Engineer: A methionine sits in a helix among several acidic residues, at the site of interest on a DUF3263 domain-containing protein from Microbacterium.

The target sequence is: MPTVPELFAFENQHPRHTSHKEMLIVDELGLAPARYYQLLNHAAGSLEGVQLDPILCRRVTHSRLVRDDRPAS

The binder is a nanobody, and its starting sequence is: QVQLVESGGGLVQAGGSLRLSCAASGFTVSSYTMLWYRQAPGKQRELVAAITKSGTTVYADFVEGRFTISRGNAKNTVYLQMNSLSVEDTAVYYCATHGYGGGIGLEPYWGQGTQVTVSS

Structure prediction before any mutation:
């Protein structure tokens, strides 16, 4: 299980979602991409995460809102 | 030099099974992370399964225990055993590797794909 610092270091090195990032998530972290983002989102909402890198936390939270900002039909 | 050739696709009825193969050349499959992706028409390519260098397996949530990735090191081949197939599994399935040939940040190597079609 990656730690909050490990998740944040990985996200800072690979901020854009690409096929390459997905393969690195599997290769370096041993996670499915969907699981990685679940953990990243949880860490970005945590006290530890905000204390560690508040700018990354804001970016992660904003990306989630932008990606799913349309109301359901 | 690196080449990935998928095979084993075809037409199968819902509930059926297929075994996909990915024959590799130009590298040893046990030395790299090997992956299966799929792409249905009009959809983005999505990860199905992966096996890391250490033998750790990773599956997408939609697999729901139905598929198994494995490696046949003697034949330098990666397999995807697909059981309990449904029409939602219809896609072209691609084998891929995460490789470091030529430098940091290189794009992954992809096979040409094999069509899987599940009829109801």
């Amino acid at each position: 299980m990656p730690t909050v610092p490990e998740l944040f270091a990985f996200e800072n090195q690979h901020p854009r979602h690409t096929s390459h990032k997905e393969m690195l998530i599997v290769d370096e972290l041993g996670l499915a991409p969907a699981r990685y983002y679940q953990l990243l989102n949880h860490a970005a909402g945590s006290l530890e995460g905000v204390q560690l890198d508040p700018i990354l936390c804001r970016r992660v939270t904003h990306s989630r809102l932008v990606r799913d900002d349309r109301p359901a039909s | 030099q690196v080449q990935l050739v998928e095979s084993g696709g075809g037409l199968v009825q819902a509930g059926g099974s297929l075994r996909l193969s990915c024959a590799a050349s130009g590298f040893t499959v046990s030395s790299y992370t090997m992956l299966w992706y799929r792409q249905a028409p009009g959809k983005q390519r999505e990860l199905v399964a992966a096996i890391t260098k250490s033998g750790t397996t990773v599956y997408a949530d939609f697999v729901e225990g139905r598929f198994t990735i494995s490696r046949g090191n003697a034949k330098n081949t990666v397999y995807l055993q697909m059981n309990s197939l449904s029409v939602e599994d219809t896609a072209v399935y691609y084998c891929a590797t995460h490789g470091y040939g030529g430098g940091i940040g290189l794009e992954p190597y992809w096979g040409q794909g094999t069509q899987v079609t599940v009829s109801s």

Analyst: Every structure and binding effect discussed here is a computed prediction, and none is measured in a laboratory. Numbering runs sequentially along each chain, without an antibody scheme. The starting design, our current lead, has no reliably modelled position on the target.

Engineer: The first trial is A50I, in CDR2. How does it fare?

Analyst: It ranks worse, so A50 stays. Isoleucine adds branched bulk, but neither version is placed with confidence, and contacts cannot explain the difference.

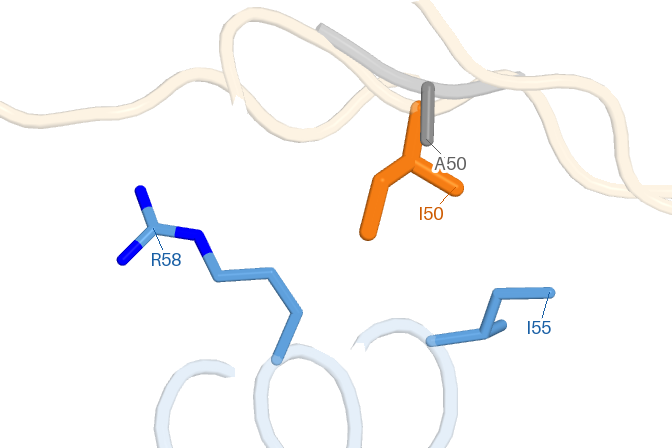
A50I near target I55 and R58, with the old binder laid onto the new pose, the old side chain gray, the new one orange and target residues blue. Only one of the repeated predictions is pictured each time, with dashes for its possible hydrogen bonds; only those that persist from model to model count as bonds in the text.

Engineer: What about L35K in CDR1 together with Y100R in CDR3?

Analyst: Predicted affinity decreases, and both are dropped. Each replacement puts a positive charge where a largely nonpolar side chain sits. With no dependable pose before or after, I cannot assign the loss to either.

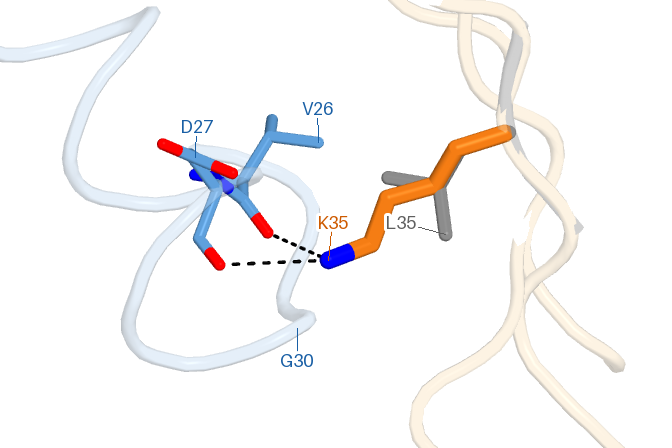
L35K with target V26, D27 and G30, the old binder laid onto the new pose.

Engineer: And L106R with P108V, both in CDR3?

Analyst: The pair is predicted to bind better and becomes the current lead. The nanobody now has a credible pose, in which its V108 rests against target H20 and M23, the methionine you mention. Binder R106 makes no consistent contact. Valine suits that nonpolar contact, but this trial cannot separate the two replacements.

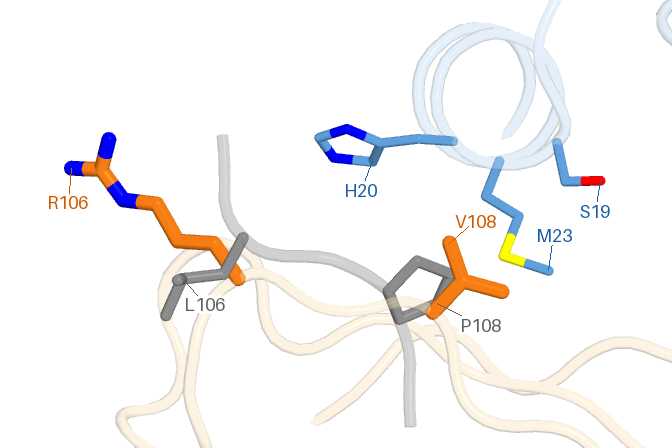
P108V and L106R with target S19, H20 and M23.

Engineer: What does G99R do in the same loop?

Analyst: Predicted binding is weaker, so G99 is kept. The glycine has no stable contact with the target, yet with arginine the pose becomes uncertain. Perhaps the loop needs the backbone freedom of glycine or lacks room for a long side chain.

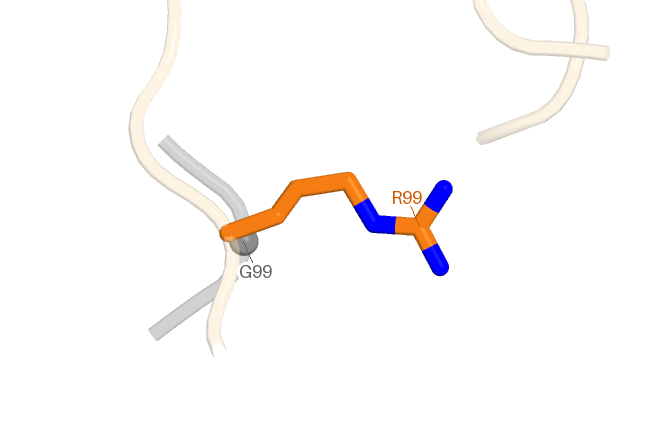
G99R laid onto the earlier design's pose, with no target residue close enough to draw.

Engineer: How about V58I in CDR2 plus T97Q in CDR3?

Analyst: That variant ranks far worse and is set aside. In the current lead, binder V58 lies against target V26, G30, L31 and A32, where the helix gives way to a loop, while binder T97 only grazes target M23. Both replacements add size, and the variant has no trustworthy pose. Crowding is plausible, though it could arise at either position.

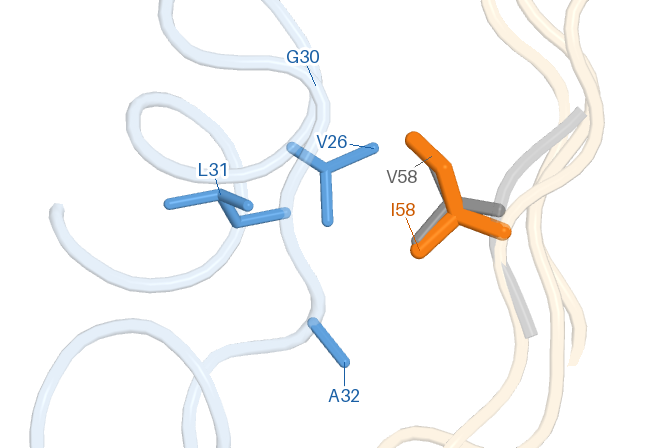
V58I with target V26, G30, L31 and A32.

Engineer: What happens with T52V, in CDR2?

Analyst: It is predicted to bind worse, and T52 remains. The threonine just brushes target V26, and with valine the binder's placement is unclear. The two side chains have nearly the same shape, so I suspect the hydroxyl matters, although no hydrogen bond from it to the target is modelled.

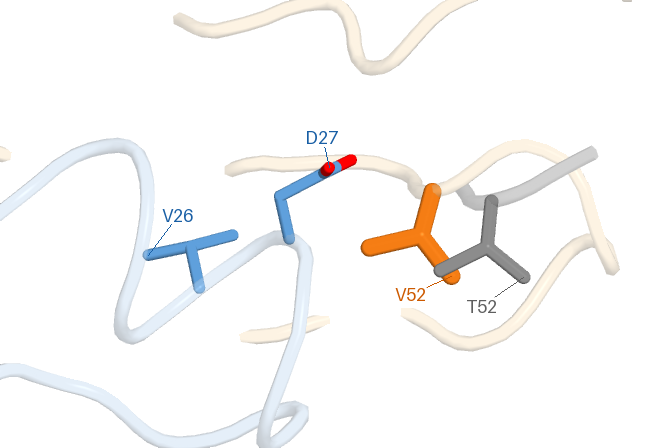
T52V with target V26 and D27.

Engineer: And T33H, in CDR1?

Analyst: Predicted affinity decreases, so T33 stays. The threonine forms a hydrogen bond to target D27, whereas the histidine variant has no settled pose. Histidine can also donate hydrogen bonds, but its ring probably fits poorly where a short hydroxyl side chain reaches the carboxylate.

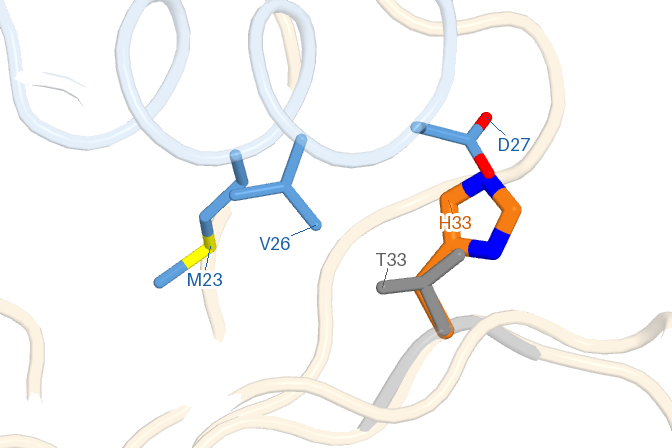
T33H laid onto the earlier design's pose, with target M23, V26 and D27.

Engineer: What comes of T97W with V108Y, in CDR3?

Analyst: Predicted binding is far weaker, and neither is kept. Beforehand, binder T97 lightly touches target M23, and binder V108 fits against target H20 and M23. With both aromatics, no reliable pose remains. There may be too little room around the methionine for one or both rings.

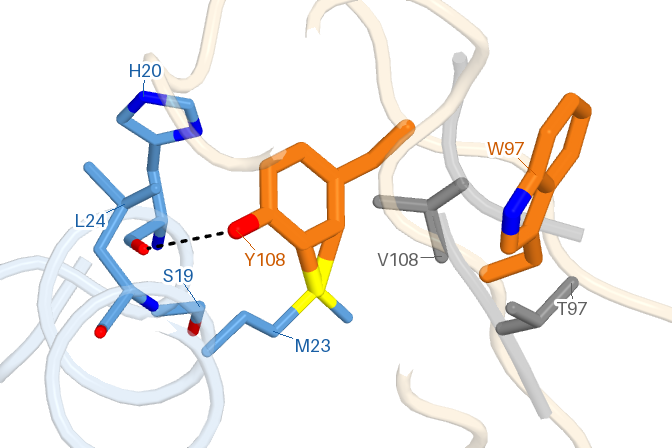
V108Y and T97W with target S19, H20, M23 and L24.

Engineer: How does Y100H, also in CDR3, compare?

Analyst: It ranks better and is carried forward. The tyrosine leans on target L24, while the histidine has no lasting target contact. Elsewhere, binder T33 gains packing against target D27, and framework W110 against target S19. The benefit may be indirect, with the smaller ring letting other residues sit closer.

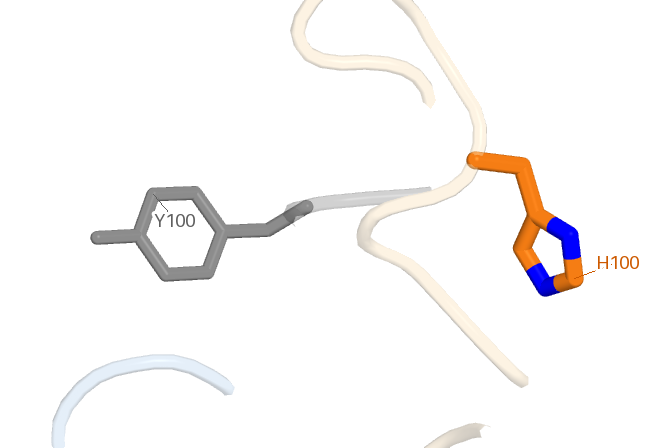
Y100H with the old binder laid onto the new pose and no target residue close enough to draw.

Engineer: What about H98P, two residues earlier?

Analyst: Predicted affinity increases, making this the current lead. Binder H98 touches target H20, M23 and L24 and hydrogen-bonds to D27, while proline keeps only the M23 contact. The pose shifts: binder T52 now packs against target V26, but binder L47 loses target A32 and binder V58 loses target G30. Those contacts alone do not explain the gain. Proline restricts the backbone and may hold CDR3 in a favorable shape.

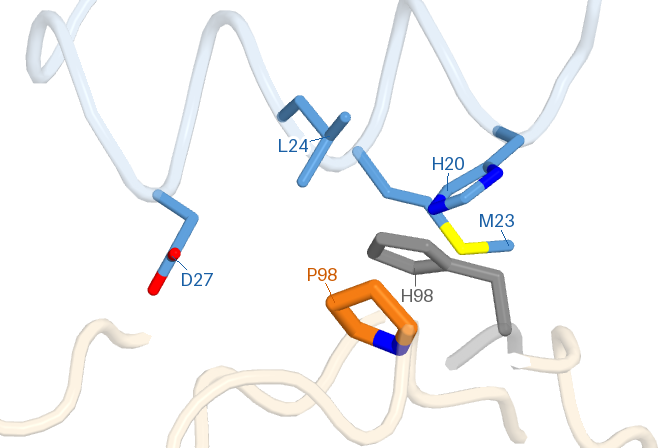
H98P with target H20, M23, L24 and D27.

Engineer: R106L puts the starting residue back in CDR3. What is the result?

Analyst: It ranks worse, so R106 is retained. The arginine only skims target H20, and leucine has no steady contact, although binder P98 gains one with target D27. Direct contacts say little here. Arginine may suit an exposed position better, or its charge may complement this acidic site from a distance.

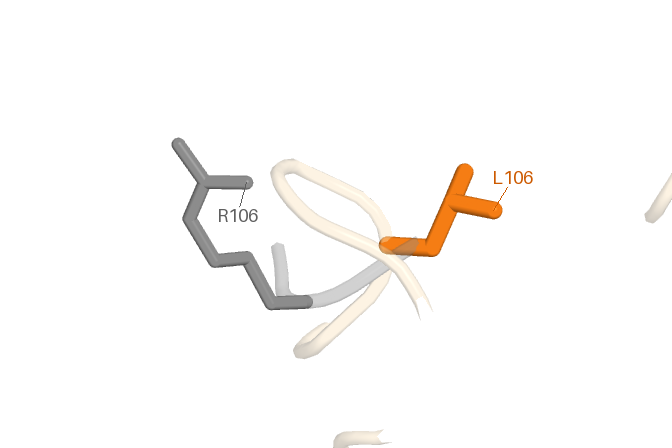
R106L, with no target residue close enough to draw.

Engineer: And V108L, nearby in that loop?

Analyst: The variant is predicted to bind worse and is not kept. Valine contacts target H20 and M23, whereas leucine contacts S19 and M23, and the pose moves. Binder V58 regains target G30, and binder R106 makes a backbone hydrogen bond to target H20. However, binder T33, Y37 and T52 lose their packing against target D27, M23 and V26, respectively. The longer side chain seems to nudge the binder out of its fit along the helix.

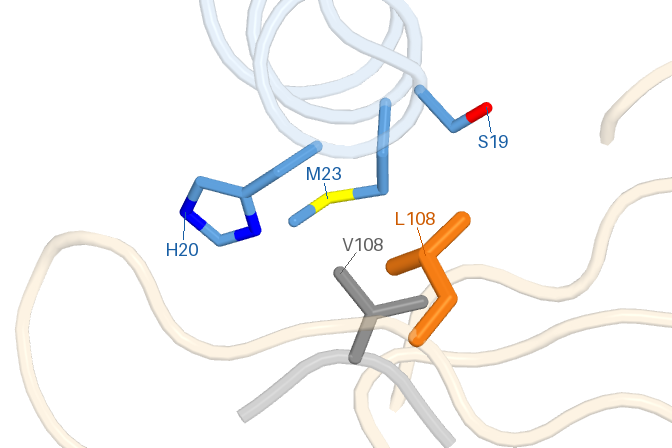
V108L with target S19, H20 and M23.

Engineer: What does P98A do in CDR3?

Analyst: Predicted affinity decreases sharply, and P98 stays. Both residues sit against target M23, so the contacts do not account for the drop. With proline ranking above both histidine and alanine, its ring and constrained backbone look more important than small size alone.

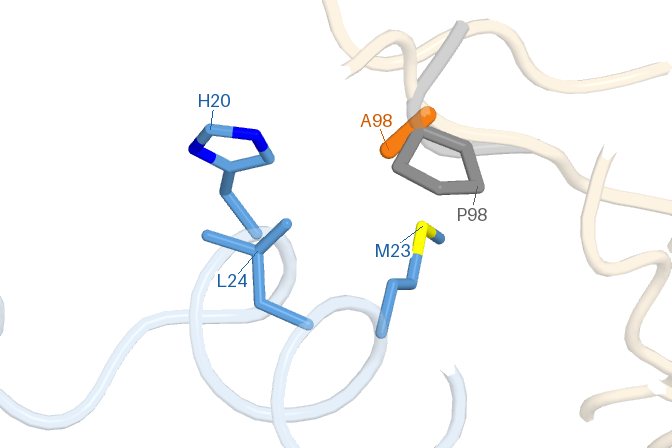
P98A with target H20, M23 and L24.

Engineer: How does L35V, in CDR1, fare?

Analyst: It is predicted to bind far worse, so L35 remains. Leucine reaches both target M23 and V26, while valine makes only glancing contact with M23. Both are hydrophobic, but valine is apparently too short to cover this nonpolar face of the helix.

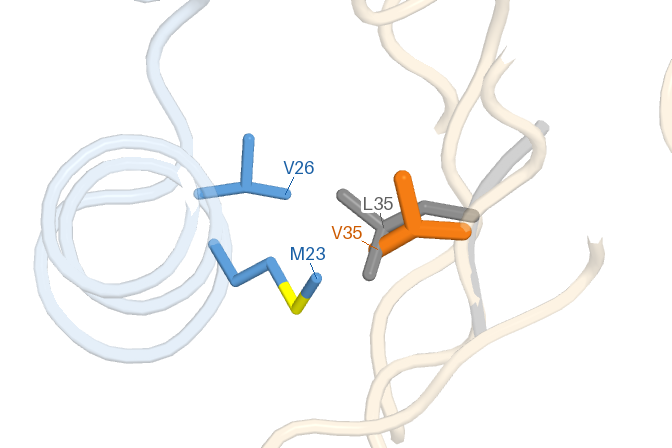
L35V with target M23 and V26.

Engineer: What about T33I in CDR1 combined with K53S in CDR2?

Analyst: Predicted binding is much weaker, and the current lead stands. Binder T33 hydrogen-bonds to target D27 and packs against it, while binder K53 forms a salt bridge with the same aspartate. The replacements remove the hydroxyl at 33 and the charge at 53, and the pose is no longer dependable. Leaving D27 without these partners is a likely cause, but the share of each is unknown.

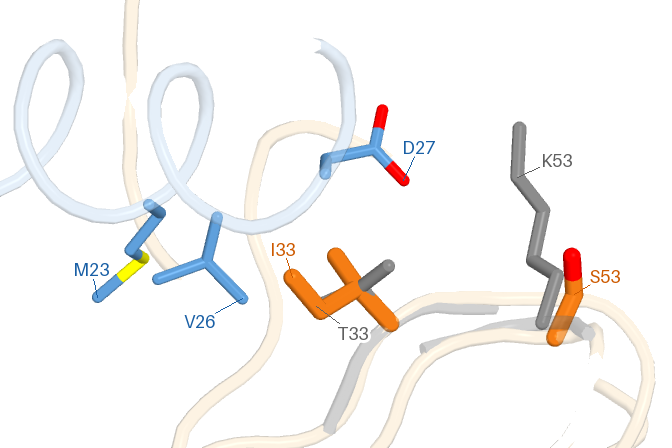
T33I and K53S laid onto the earlier design's pose, with target M23, V26 and D27.

Engineer: V108P puts the starting residue back in CDR3. How does that compare?

Analyst: Predicted binding is stronger, and the proline is carried forward. Like valine, it lies against target H20 and M23, and binder P98 now also meets target D27. A compact ring may preserve the fit while steadying the loop. Together with R106L, this suggests that arginine drives the earlier paired gain, though the surrounding loop now differs.

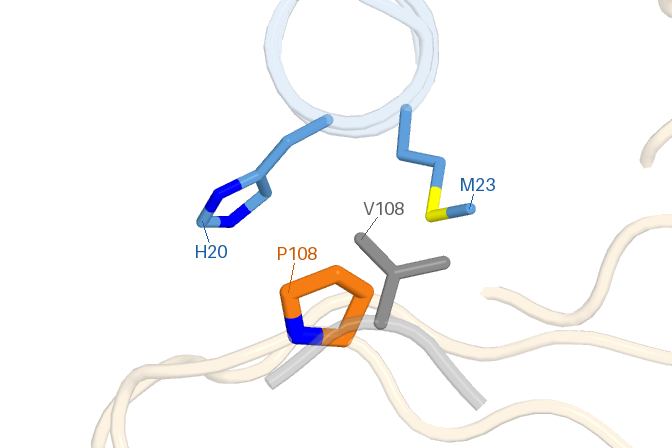
V108P with target H20 and M23.

Engineer: And A50F, in CDR2?

Analyst: It ranks far worse, so A50 is kept. Alanine's methyl group sits against target V26, and the phenylalanine variant cannot be placed with confidence. Since isoleucine also ranks worse here in the starting design, the space probably takes only a small side chain.

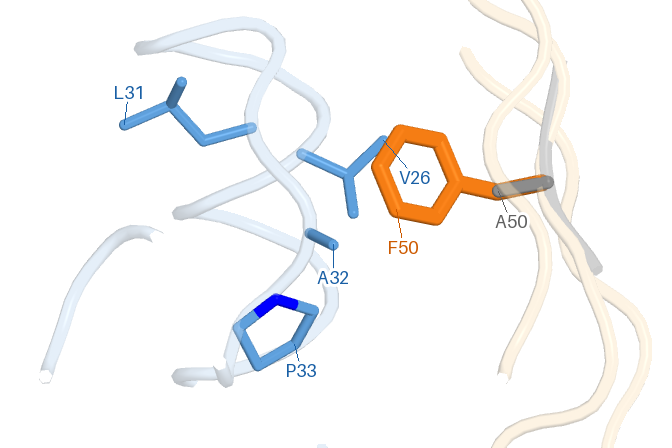
A50F laid onto the earlier design's pose, with target V26, L31, A32 and P33.

Engineer: Which design ranks highest overall?

Analyst: The one carrying H98P, Y100H and L106R, with position 108 back at proline. It ranks far better than the start, and its predicted interface is moderately confident.

Its sequence is: QVQLVESGGGLVQAGGSLRLSCAASGFTVSSYTMLWYRQAPGKQRELVAAITKSGTTVYADFVEGRFTISRGNAKNTVYLQMNSLSVEDTAVYYCATPGHGGGIGREPYWGQGTQVTVSS

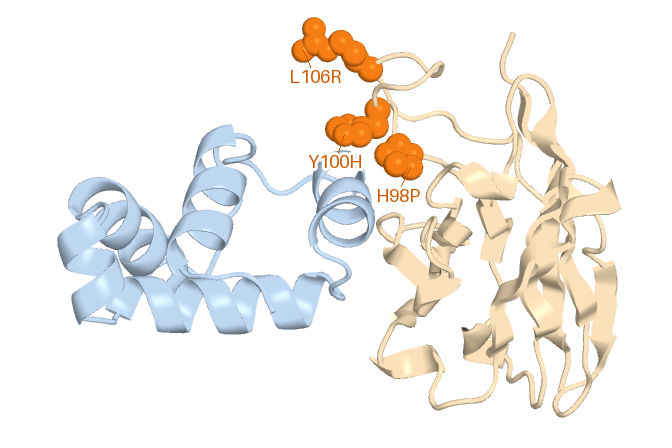
The whole final complex, with the target pale blue, the binder pale orange and the side chains that differ from the start as orange spheres.

Engineer: So what does this target want from a binder?

Analyst: The predictions favor a close, mostly nonpolar fit around target M23, supplied by binder L35, A96, P98 and P108 with framework Y37 and W110. Position 35 appears to need leucine's reach, and proline ranks best of the residues tried at 98 and 108. Binder Y37 also hydrogen-bonds to target E22 and the backbone of S19, though no trial tests it.

Target V26 is covered by binder A50, T52 and V58, with small size favored at 50 and threonine over valine at 52. Binder V58 and L47 extend the interface to target L31, A32 and P33. For target D27, the predictions favor a short hydrogen-bond donor at binder 33 and, less certainly, a positive charge at 53. Away from steady contact, they favor glycine at 99, histidine at 100 and arginine at 106.

They argue against adding bulk at binder 50 or 108, shortening 35, giving up proline at 98, or removing the polar partners of target D27. Larger residues at binder 58 and 97 also look risky, though that evidence comes only from paired replacements.